The target is a DNA binding domain-containing protein of the excisionase family, from Bacteroidota.

Target sequence: MSSNIRIERVCQYCGTKFIAKTIVTRYCSHSCNRKAYKLEQRNKKIDYIRYAVRNIEELKYQSIGPPIYLTVKETSAILKCSTKMVYFLITTSRLKAINLSVRKTRINVLDLALIY

Starting binder sequence: HHHYSQKERLIMIVQIIKALQKIAVIVPESEVEKEKNKVAKEFGISKKDVDKIYDLLENGRGTKAVKFISKILNQ

A model of the two together, with the target as the first chain:
């Protein structure tokens, strides 16, 4: 027979006071437990994305492998826009590009995340 | 279930490329598969997809690697 422990606690998800039957019970119900778990998983995913966003400049400077250059056509496919829009972004200085020769415009893949 | 913005998708493309290029350049061959598994877990993409991206990068097919990543992040 387990001991009959009755401790007033605050649900860690909804904030409602409840009577817990163990000293480790964190949630007032199975529903709040499940909701807390789903929220934790979502927050972990969001935190990873936020970390990646905040460190994009650092990662650009820490690139070790060979650069990957895209054509205007390839860039337009990745951005889901027209080649005319890619040239517009370049001419307005919102996307960096280099010209290897006349009509050979190239975009470094690392600069795609910096479009303002 | 969760939709990435255009900006978030572009950032993930860059992050995955950088992570796998680092493995290809500086990680000892005996540790490569362990590091690839970390990338799969970290970015929430399948190991099969990580293997394909890594192979494309190692064989100088960087443009195809970028296009493949863009495709899998759109789904």
């Amino acid at each position: 027979m387990s001991s009959n422990i009755r401790i007033e606690r605050v649900c860690q998800y909804c904030g409602t006071k409840f009577i817990a039957k163990t000293i480790v019970t964190r949630y007032c119900s199975h529903s709040c437990n499940r909701k807390a778990y789903k929220l934790e998983q979502r927050n972990k995913k969001i935190d990873y994305i936020r970390y990646a966003v905040r460190n994009i400049e650092e990662l650009k400077y820490q690139s070790i492998g060979p650069p990957i250059y895209l054509t205007v056509k390839e860039t337009s496919a990745i951005l889901k826009c027209s080649t005319k829009m890619v040239y517009f972004l370049i001419t307005t200085s919102r996307l960096k590009a280099i010209n290897l020769s006349v009509r050979k415009t190239r975009i470094n893949v690392l600069d795609l995340a910096l479009i303002y | 279930h969760h939709h990435y913005s255009q900006k978030e998708r572009l950032i993930m493309i860059v992050q995955i490329i950088k992570a796998l290029q680092k493995i290809a350049v500086i990680v000892p061959e005996s540790e490569v598969e362990k590091e690839k598994n970390k990338v799969a877990k970290e970015f929430g993409i399948s190991k099969k997809d990580v293997d394909k991206i890594y192979d494309l990068l190692e064989n100088g097919r960087g443009t195809k690697a970028v296009k493949f990543i863009s495709k899998i992040l759109n789904q």

Nothing here is measured; every structure and outcome is a computed prediction.

What happens to affinity if we change the binder's serine 70 to tyrosine, where helix 4 just grazes the target's Ile78? Predicted affinity falls sharply, and the starting design remains our reference. No reliable bound arrangement emerges, perhaps because the ring has too little room.

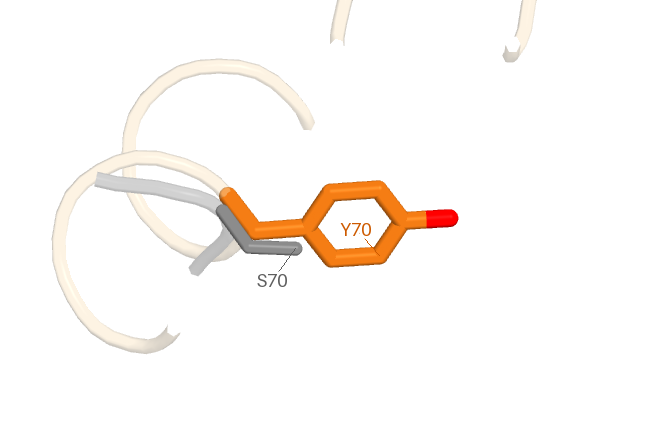
Serine 70 to tyrosine, with the old binder overlaid on the new pose; close-ups show old side chains gray, new ones orange and any target residues blue. Only one of the repeated predictions is pictured each time, with dashes for its possible hydrogen bonds; the discussion ignores those that don't recur across predictions.

Valine 25, in binder helix 1, rests against the target's Ile64. Is binding better or worse with valine 25 to tyrosine? Better, by prediction, and this design becomes the reference. The ring lies against target Gly65 and Pro66, probably covering that loop more fully than valine can.

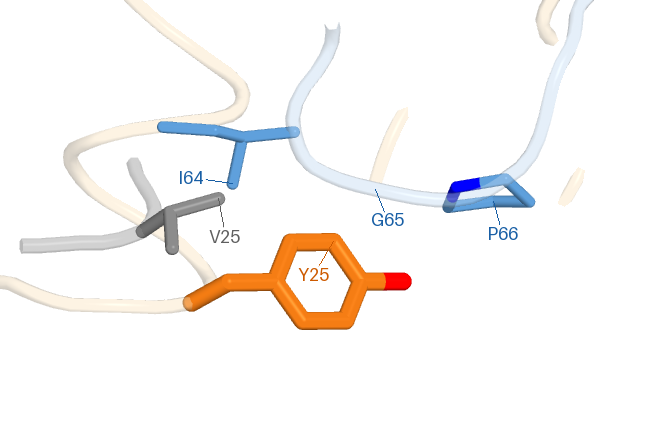
Valine 25 to tyrosine, beside target Ile64, Gly65 and Pro66.

Binder Ile11 touches target Ala52 and Ile56, binder Lys67 forms a salt bridge with target Glu74, and binder Ile72 has no lasting partner. Do isoleucine 11 to valine, lysine 67 to leucine and isoleucine 72 to valine together improve attachment? No, it is predicted to be about as before, so the reference stays. Val11 meets target Val53, and Leu67 meets target Glu74 and Ile78. Opposing effects could be cancelling.

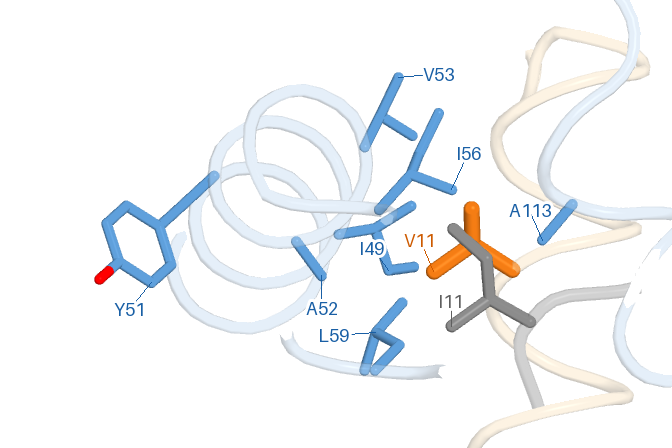
Isoleucine 11 to valine, with target residues including Ala52, Val53 and Ile56.

Will the target be held less tightly after lysine 67 to leucine alone, without the salt bridge to its Glu74? No, more tightly in the model, and this becomes the reference. Leu67 settles against target Ile78, suggesting that nonpolar packing is worth more here than an ion pair. The two valines, taken together, probably masked this gain.

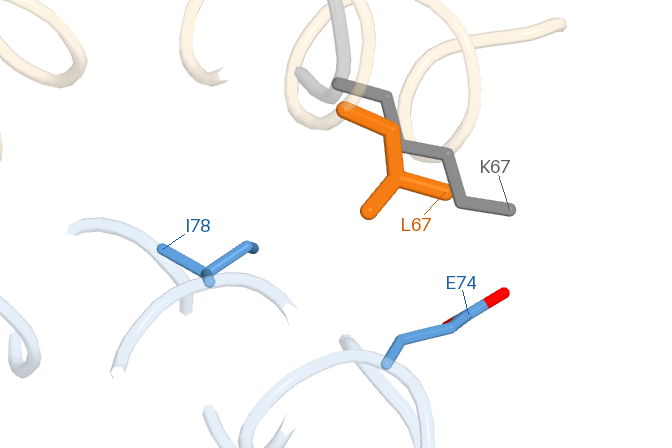
Lysine 67 to leucine, beside target Glu74 and Ile78.

Does lysine 22 to tyrosine enhance affinity, where binder helix 1 only brushes target Ile64? No, predicted affinity is diminished, and we keep the lysine. Tyr22 does pack against Ile64, but binder Glu8, Ile11 and Val14 each lose a contact, so the local gain may unsettle the rest of the helix.

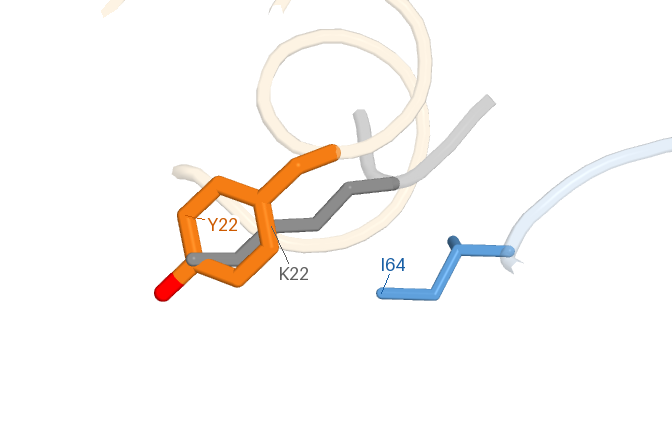
Lysine 22 to tyrosine, beside target Ile64.

Valine 66, in binder helix 4, nestles among target Ile68, Leu70 and Val109. What is the effect of valine 66 to alanine? Predicted affinity shows no discernible change, and the reference stands. Alanine scarcely reaches the target, but binder Val14 and Ile17 gain contacts with target Ala113 and Val109, which may compensate.

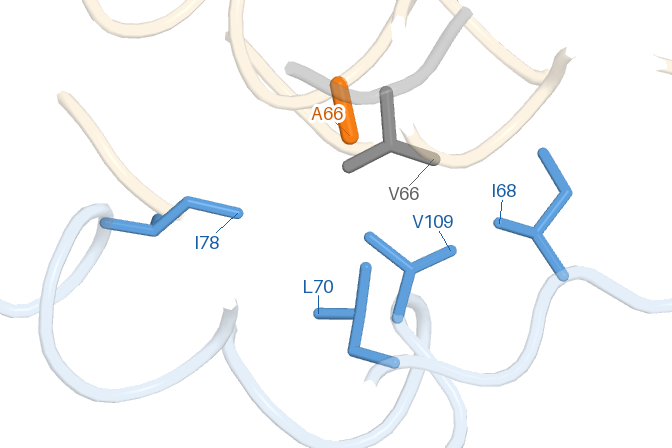
Valine 66 to alanine, among target Ile68, Leu70, Ile78 and Val109.

In helix 1, binder Lys7 hydrogen-bonds to the target backbone at Ala113 and Ile115. Binder Leu10 sits against target Leu79, Leu112 and Ala113, and binder Ile11 against target Ile49, Ala52 and Ile56. Is binding better or worse with lysine 7 to arginine, leucine 10 to histidine and isoleucine 11 to valine? Far worse, by prediction, so none is kept. The binder docks differently, with Arg7 pairing with target Glu74, His10 on target Ile68 and Val11 on target Ile78. The original anchoring seems lost, though we cannot blame any one substitution.

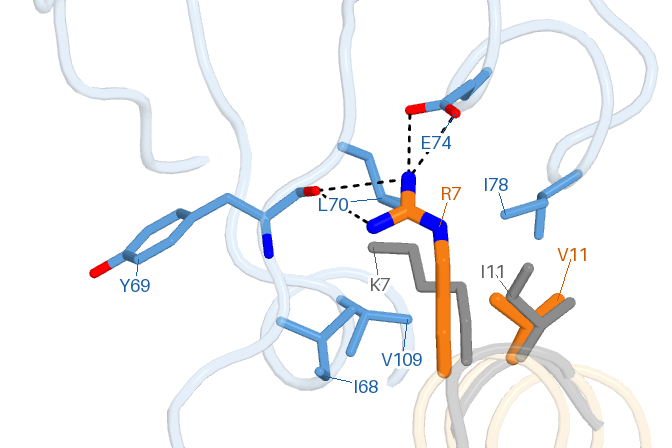
Lysine 7 to arginine and isoleucine 11 to valine, with the old binder overlaid on the new pose, near target Ile68, Tyr69, Glu74 and Ile78.

Does the binder attach better after leucine 67 to arginine, replacing a side chain that leans on target Ile78? No, it is predicted to attach less well, and leucine stays. Arg67 finds no steady partner, which again suggests that this spot prefers nonpolar packing to positive charge.

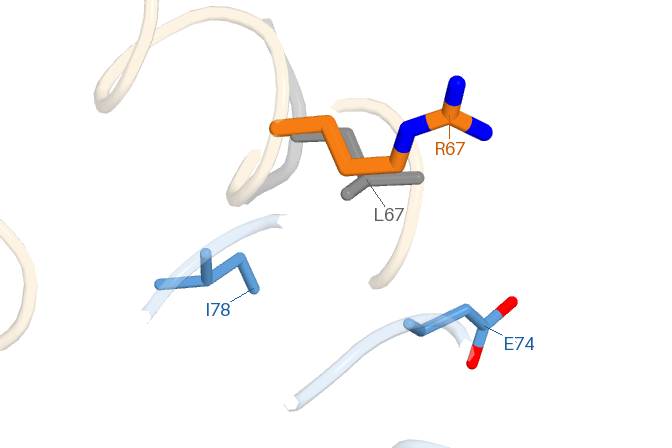
Leucine 67 to arginine, beside target Glu74 and Ile78.

Will the hold be looser after lysine 7 to tyrosine, which replaces the binder's link to the target backbone at Ala113 and Ile115? Yes, looser in the model, so the reference is unchanged. Tyr7 packs and hydrogen-bonds at Ala113 but misses Ile115. Lysine's flexible chain and ammonium tip probably serve both backbone sites better than a hydroxyl on a rigid ring.

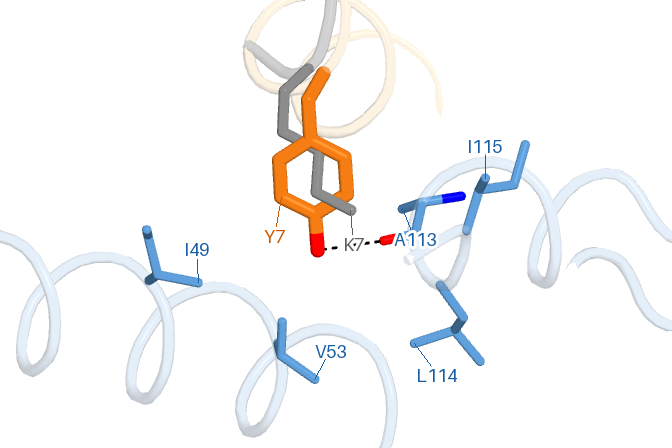
Lysine 7 to tyrosine, with target residues including Ala113, Leu114 and Ile115.

Binder Leu10 occupies the patch around target Leu79, binder Ile13 skims target Ile78 and Val109, and binder Asn74 hydrogen-bonds to target Lys80. Do leucine 10 to phenylalanine, isoleucine 13 to leucine and asparagine 74 to glutamine enhance affinity? No, predicted affinity is greatly diminished, and all are dropped. Phe10 adds target Ile78 and Leu13 still skims Val109, but Gln74 touches Lys80 without the hydrogen bond, and binder Lys7 loses its bond to target Ala113. Together, these modest changes may disturb a close fit.

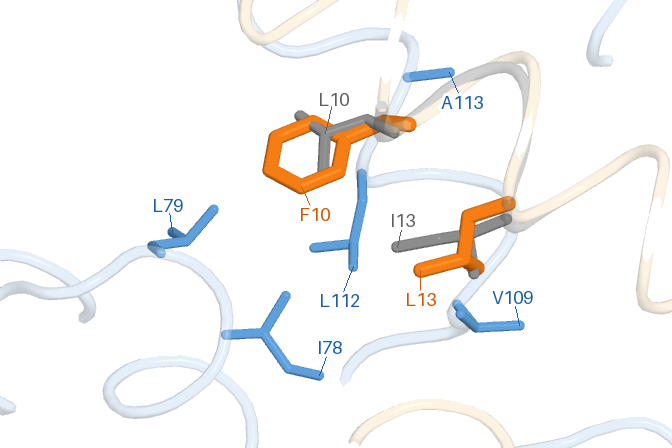
Leucine 10 to phenylalanine and isoleucine 13 to leucine, near target Ile78, Leu79, Val109, Leu112 and Ala113.

Binder Gln6 lightly touches target Leu79, while binder Lys7 holds the target backbone and binder Leu67 covers target Ile78. How does affinity respond to glutamine 6 to asparagine, lysine 7 to tryptophan and leucine 67 to arginine? Computed affinity decreases steeply, and the reference stays. Asn6 bonds to the backbone of Leu79 and Arg67 pairs with target Glu74, but Trp7 merely rests on target Ile115. The new polar links apparently cannot replace what is lost.

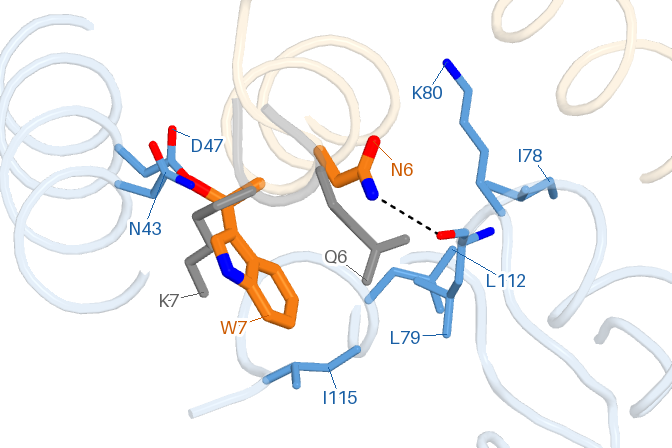
Lysine 7 to tryptophan and glutamine 6 to asparagine, with target residues including Leu79 and Ile115.

Binder Glu8 forms a salt bridge with target Lys45, and binder Leu10 and Leu67 cover target Leu79 and Ile78. Is binding better or worse with glutamate 8 to arginine, leucine 10 to alanine and leucine 67 to alanine? Predicted binding is much worse, and we set the design aside. The binder shifts, its Arg8 and Ala67 lack steady contacts, and its Ala10 retains only target Leu112. Charge repulsion and lost nonpolar surface could both contribute.

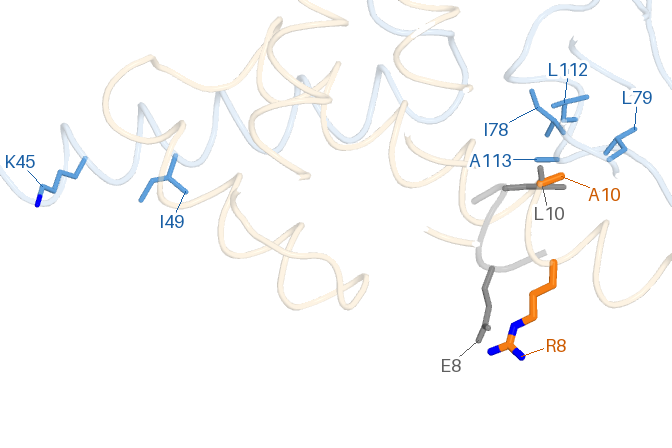
Leucine 10 to alanine and glutamate 8 to arginine, with target residues including Lys45, Leu79 and Leu112.

Binder Lys18 touches target Leu59 and Leu110 and bonds to the backbone of target Ile64. Binder Ala24 has no steady contact, and binder Thr63 touches target Leu70. Is attachment better after lysine 18 to arginine, alanine 24 to isoleucine and threonine 63 to alanine? Yes, predicted attachment improves, and this becomes the reference. Arg18 keeps Leu59 and bonds to the backbone of target Gln62, Ile24 stays clear, and Ala63 only grazes the target. Binder Tyr25 also gains target Ile64. A better fit along this loop is plausible, but the credit belongs to the set.

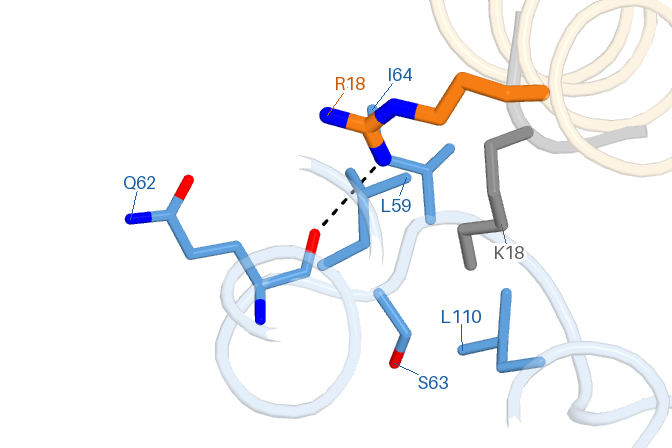
Lysine 18 to arginine, near target Leu59, Gln62, Ser63, Ile64 and Leu110.

Binder Ser70 now sits against target Ile78. Will the target be bound less tightly after serine 70 to isoleucine? Yes, far less tightly in the model, so serine stays. Ile70 still touches Ile78, but binder Lys7 loses its backbone bonds. As with tyrosine, extra bulk may keep the binder from seating.

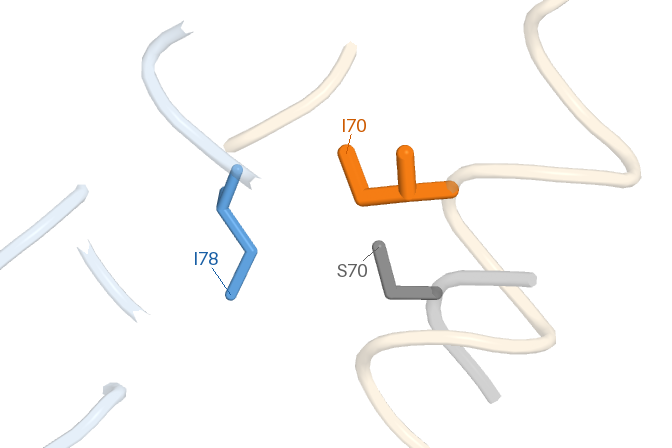
Serine 70 to isoleucine, beside target Ile78.

Does isoleucine 13 to phenylalanine enhance affinity, where binder helix 1 hardly reaches target Ile78 and Val109? No, predicted affinity is much diminished, and the reference holds. Phe13 presses on Ile78, while binder Ser70 loses that contact and binder Lys7 loses its bond to target Ile115. The ring may act as a wedge.

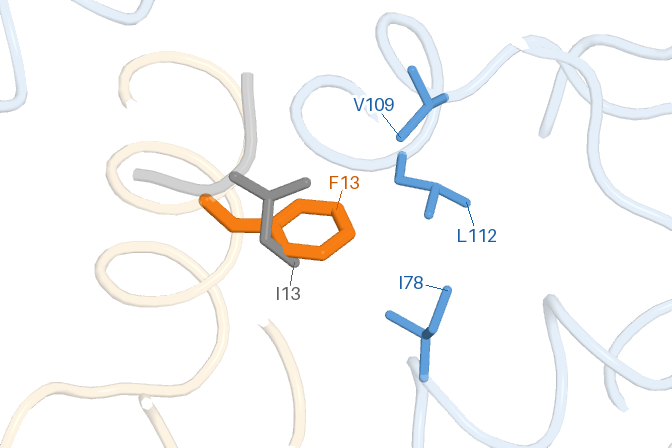
Isoleucine 13 to phenylalanine, near target Ile78, Val109 and Leu112.

What does isoleucine 13 to arginine do at that same lightly touching binder position? Predicted affinity decreases sharply, so we keep isoleucine. Arg13 only brushes target Ile78, and binder Lys7 loses its backbone bonds. A long, charged side chain probably suits these nonpolar surroundings poorly.

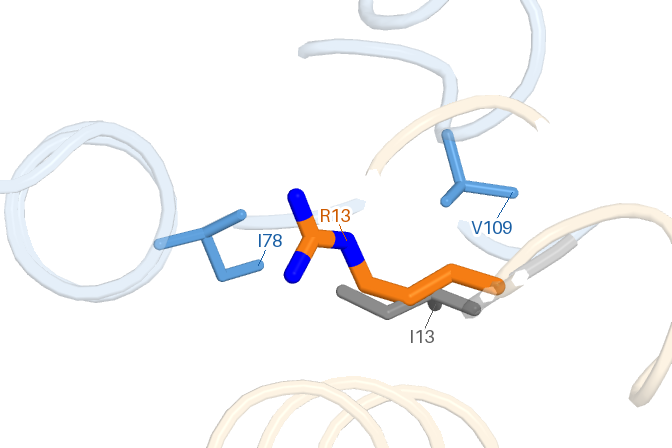
Isoleucine 13 to arginine, beside target Ile78 and Val109.

Binder Leu10 fills its nonpolar patch, binder Gly62 grazes target Ile68, and binder Asn74 bonds to target Lys80. Is binding better or worse with leucine 10 to methionine, glycine 62 to lysine and asparagine 74 to aspartate? Far worse, by prediction, and the reference stays. Met10 adds target Ile78, Lys62 packs against Ile68, and Asp74 forms a salt bridge with Lys80. These gains do not explain the result, though the loss of hydrogen bonds from binder Lys7 and Gln21 might.

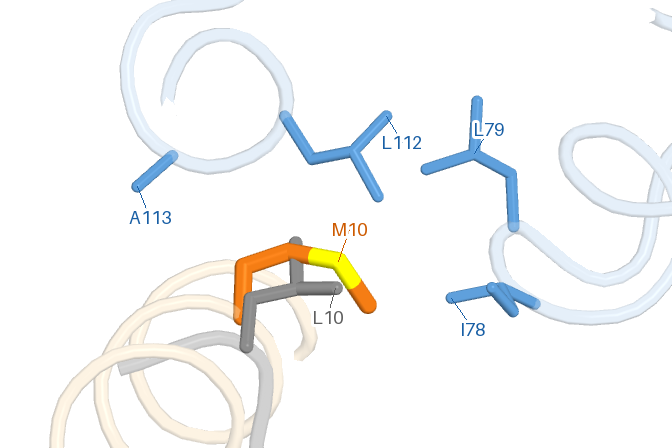
Leucine 10 to methionine, among target Ile78, Leu79, Leu112 and Ala113.

The best design therefore carries lysine 18 to arginine, alanine 24 to isoleucine, valine 25 to tyrosine, threonine 63 to alanine and lysine 67 to leucine. It is predicted to bind far better than the starting binder, with a confidently modelled interface.

Final binder sequence: HHHYSQKERLIMIVQIIRALQKIIYIVPESEVEKEKNKVAKEFGISKKDVDKIYDLLENGRGAKAVLFISKILNQ

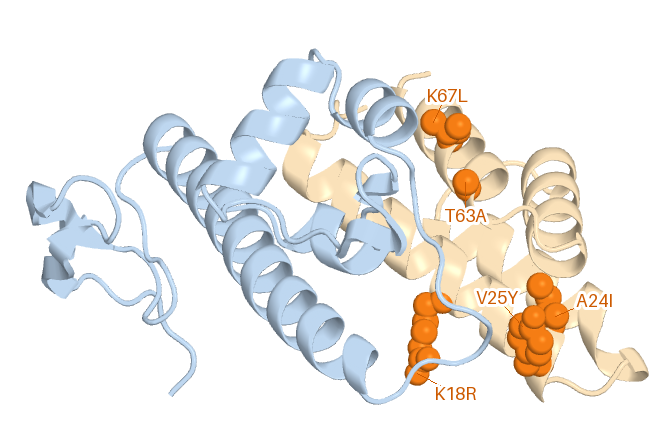
The final complex, with the target pale blue, the binder pale orange and side chains that differ from the start as orange spheres.

So what does this target want? Along binder helix 1, the predictions favor nonpolar Leu10, Ile11, Val14 and Ile17 against the target's hydrophobic surface, and an aromatic ring at position 25 over the target loop from Ile64 to Pro66. They also favor polar side chains that reach the target backbone, notably Lys7, accompanied in the best design by Gln6, Arg18 and Gln21. Binder Glu8 supplies a negative charge opposite target Lys45.

On binder helix 4, they favor leucine at 67 and a small serine at 70 around target Ile78, with binder Asn74 bonding to target Lys80; position 66 tolerates alanine. They argue against bulk at binder position 70, phenylalanine or arginine at 13, positive charge at 67 and tyrosine at 7 or 22. Every design replacing Leu10 fares far worse, though always with other substitutions present. An added contact is a poor predicted bargain when it pulls Lys7 off the target backbone.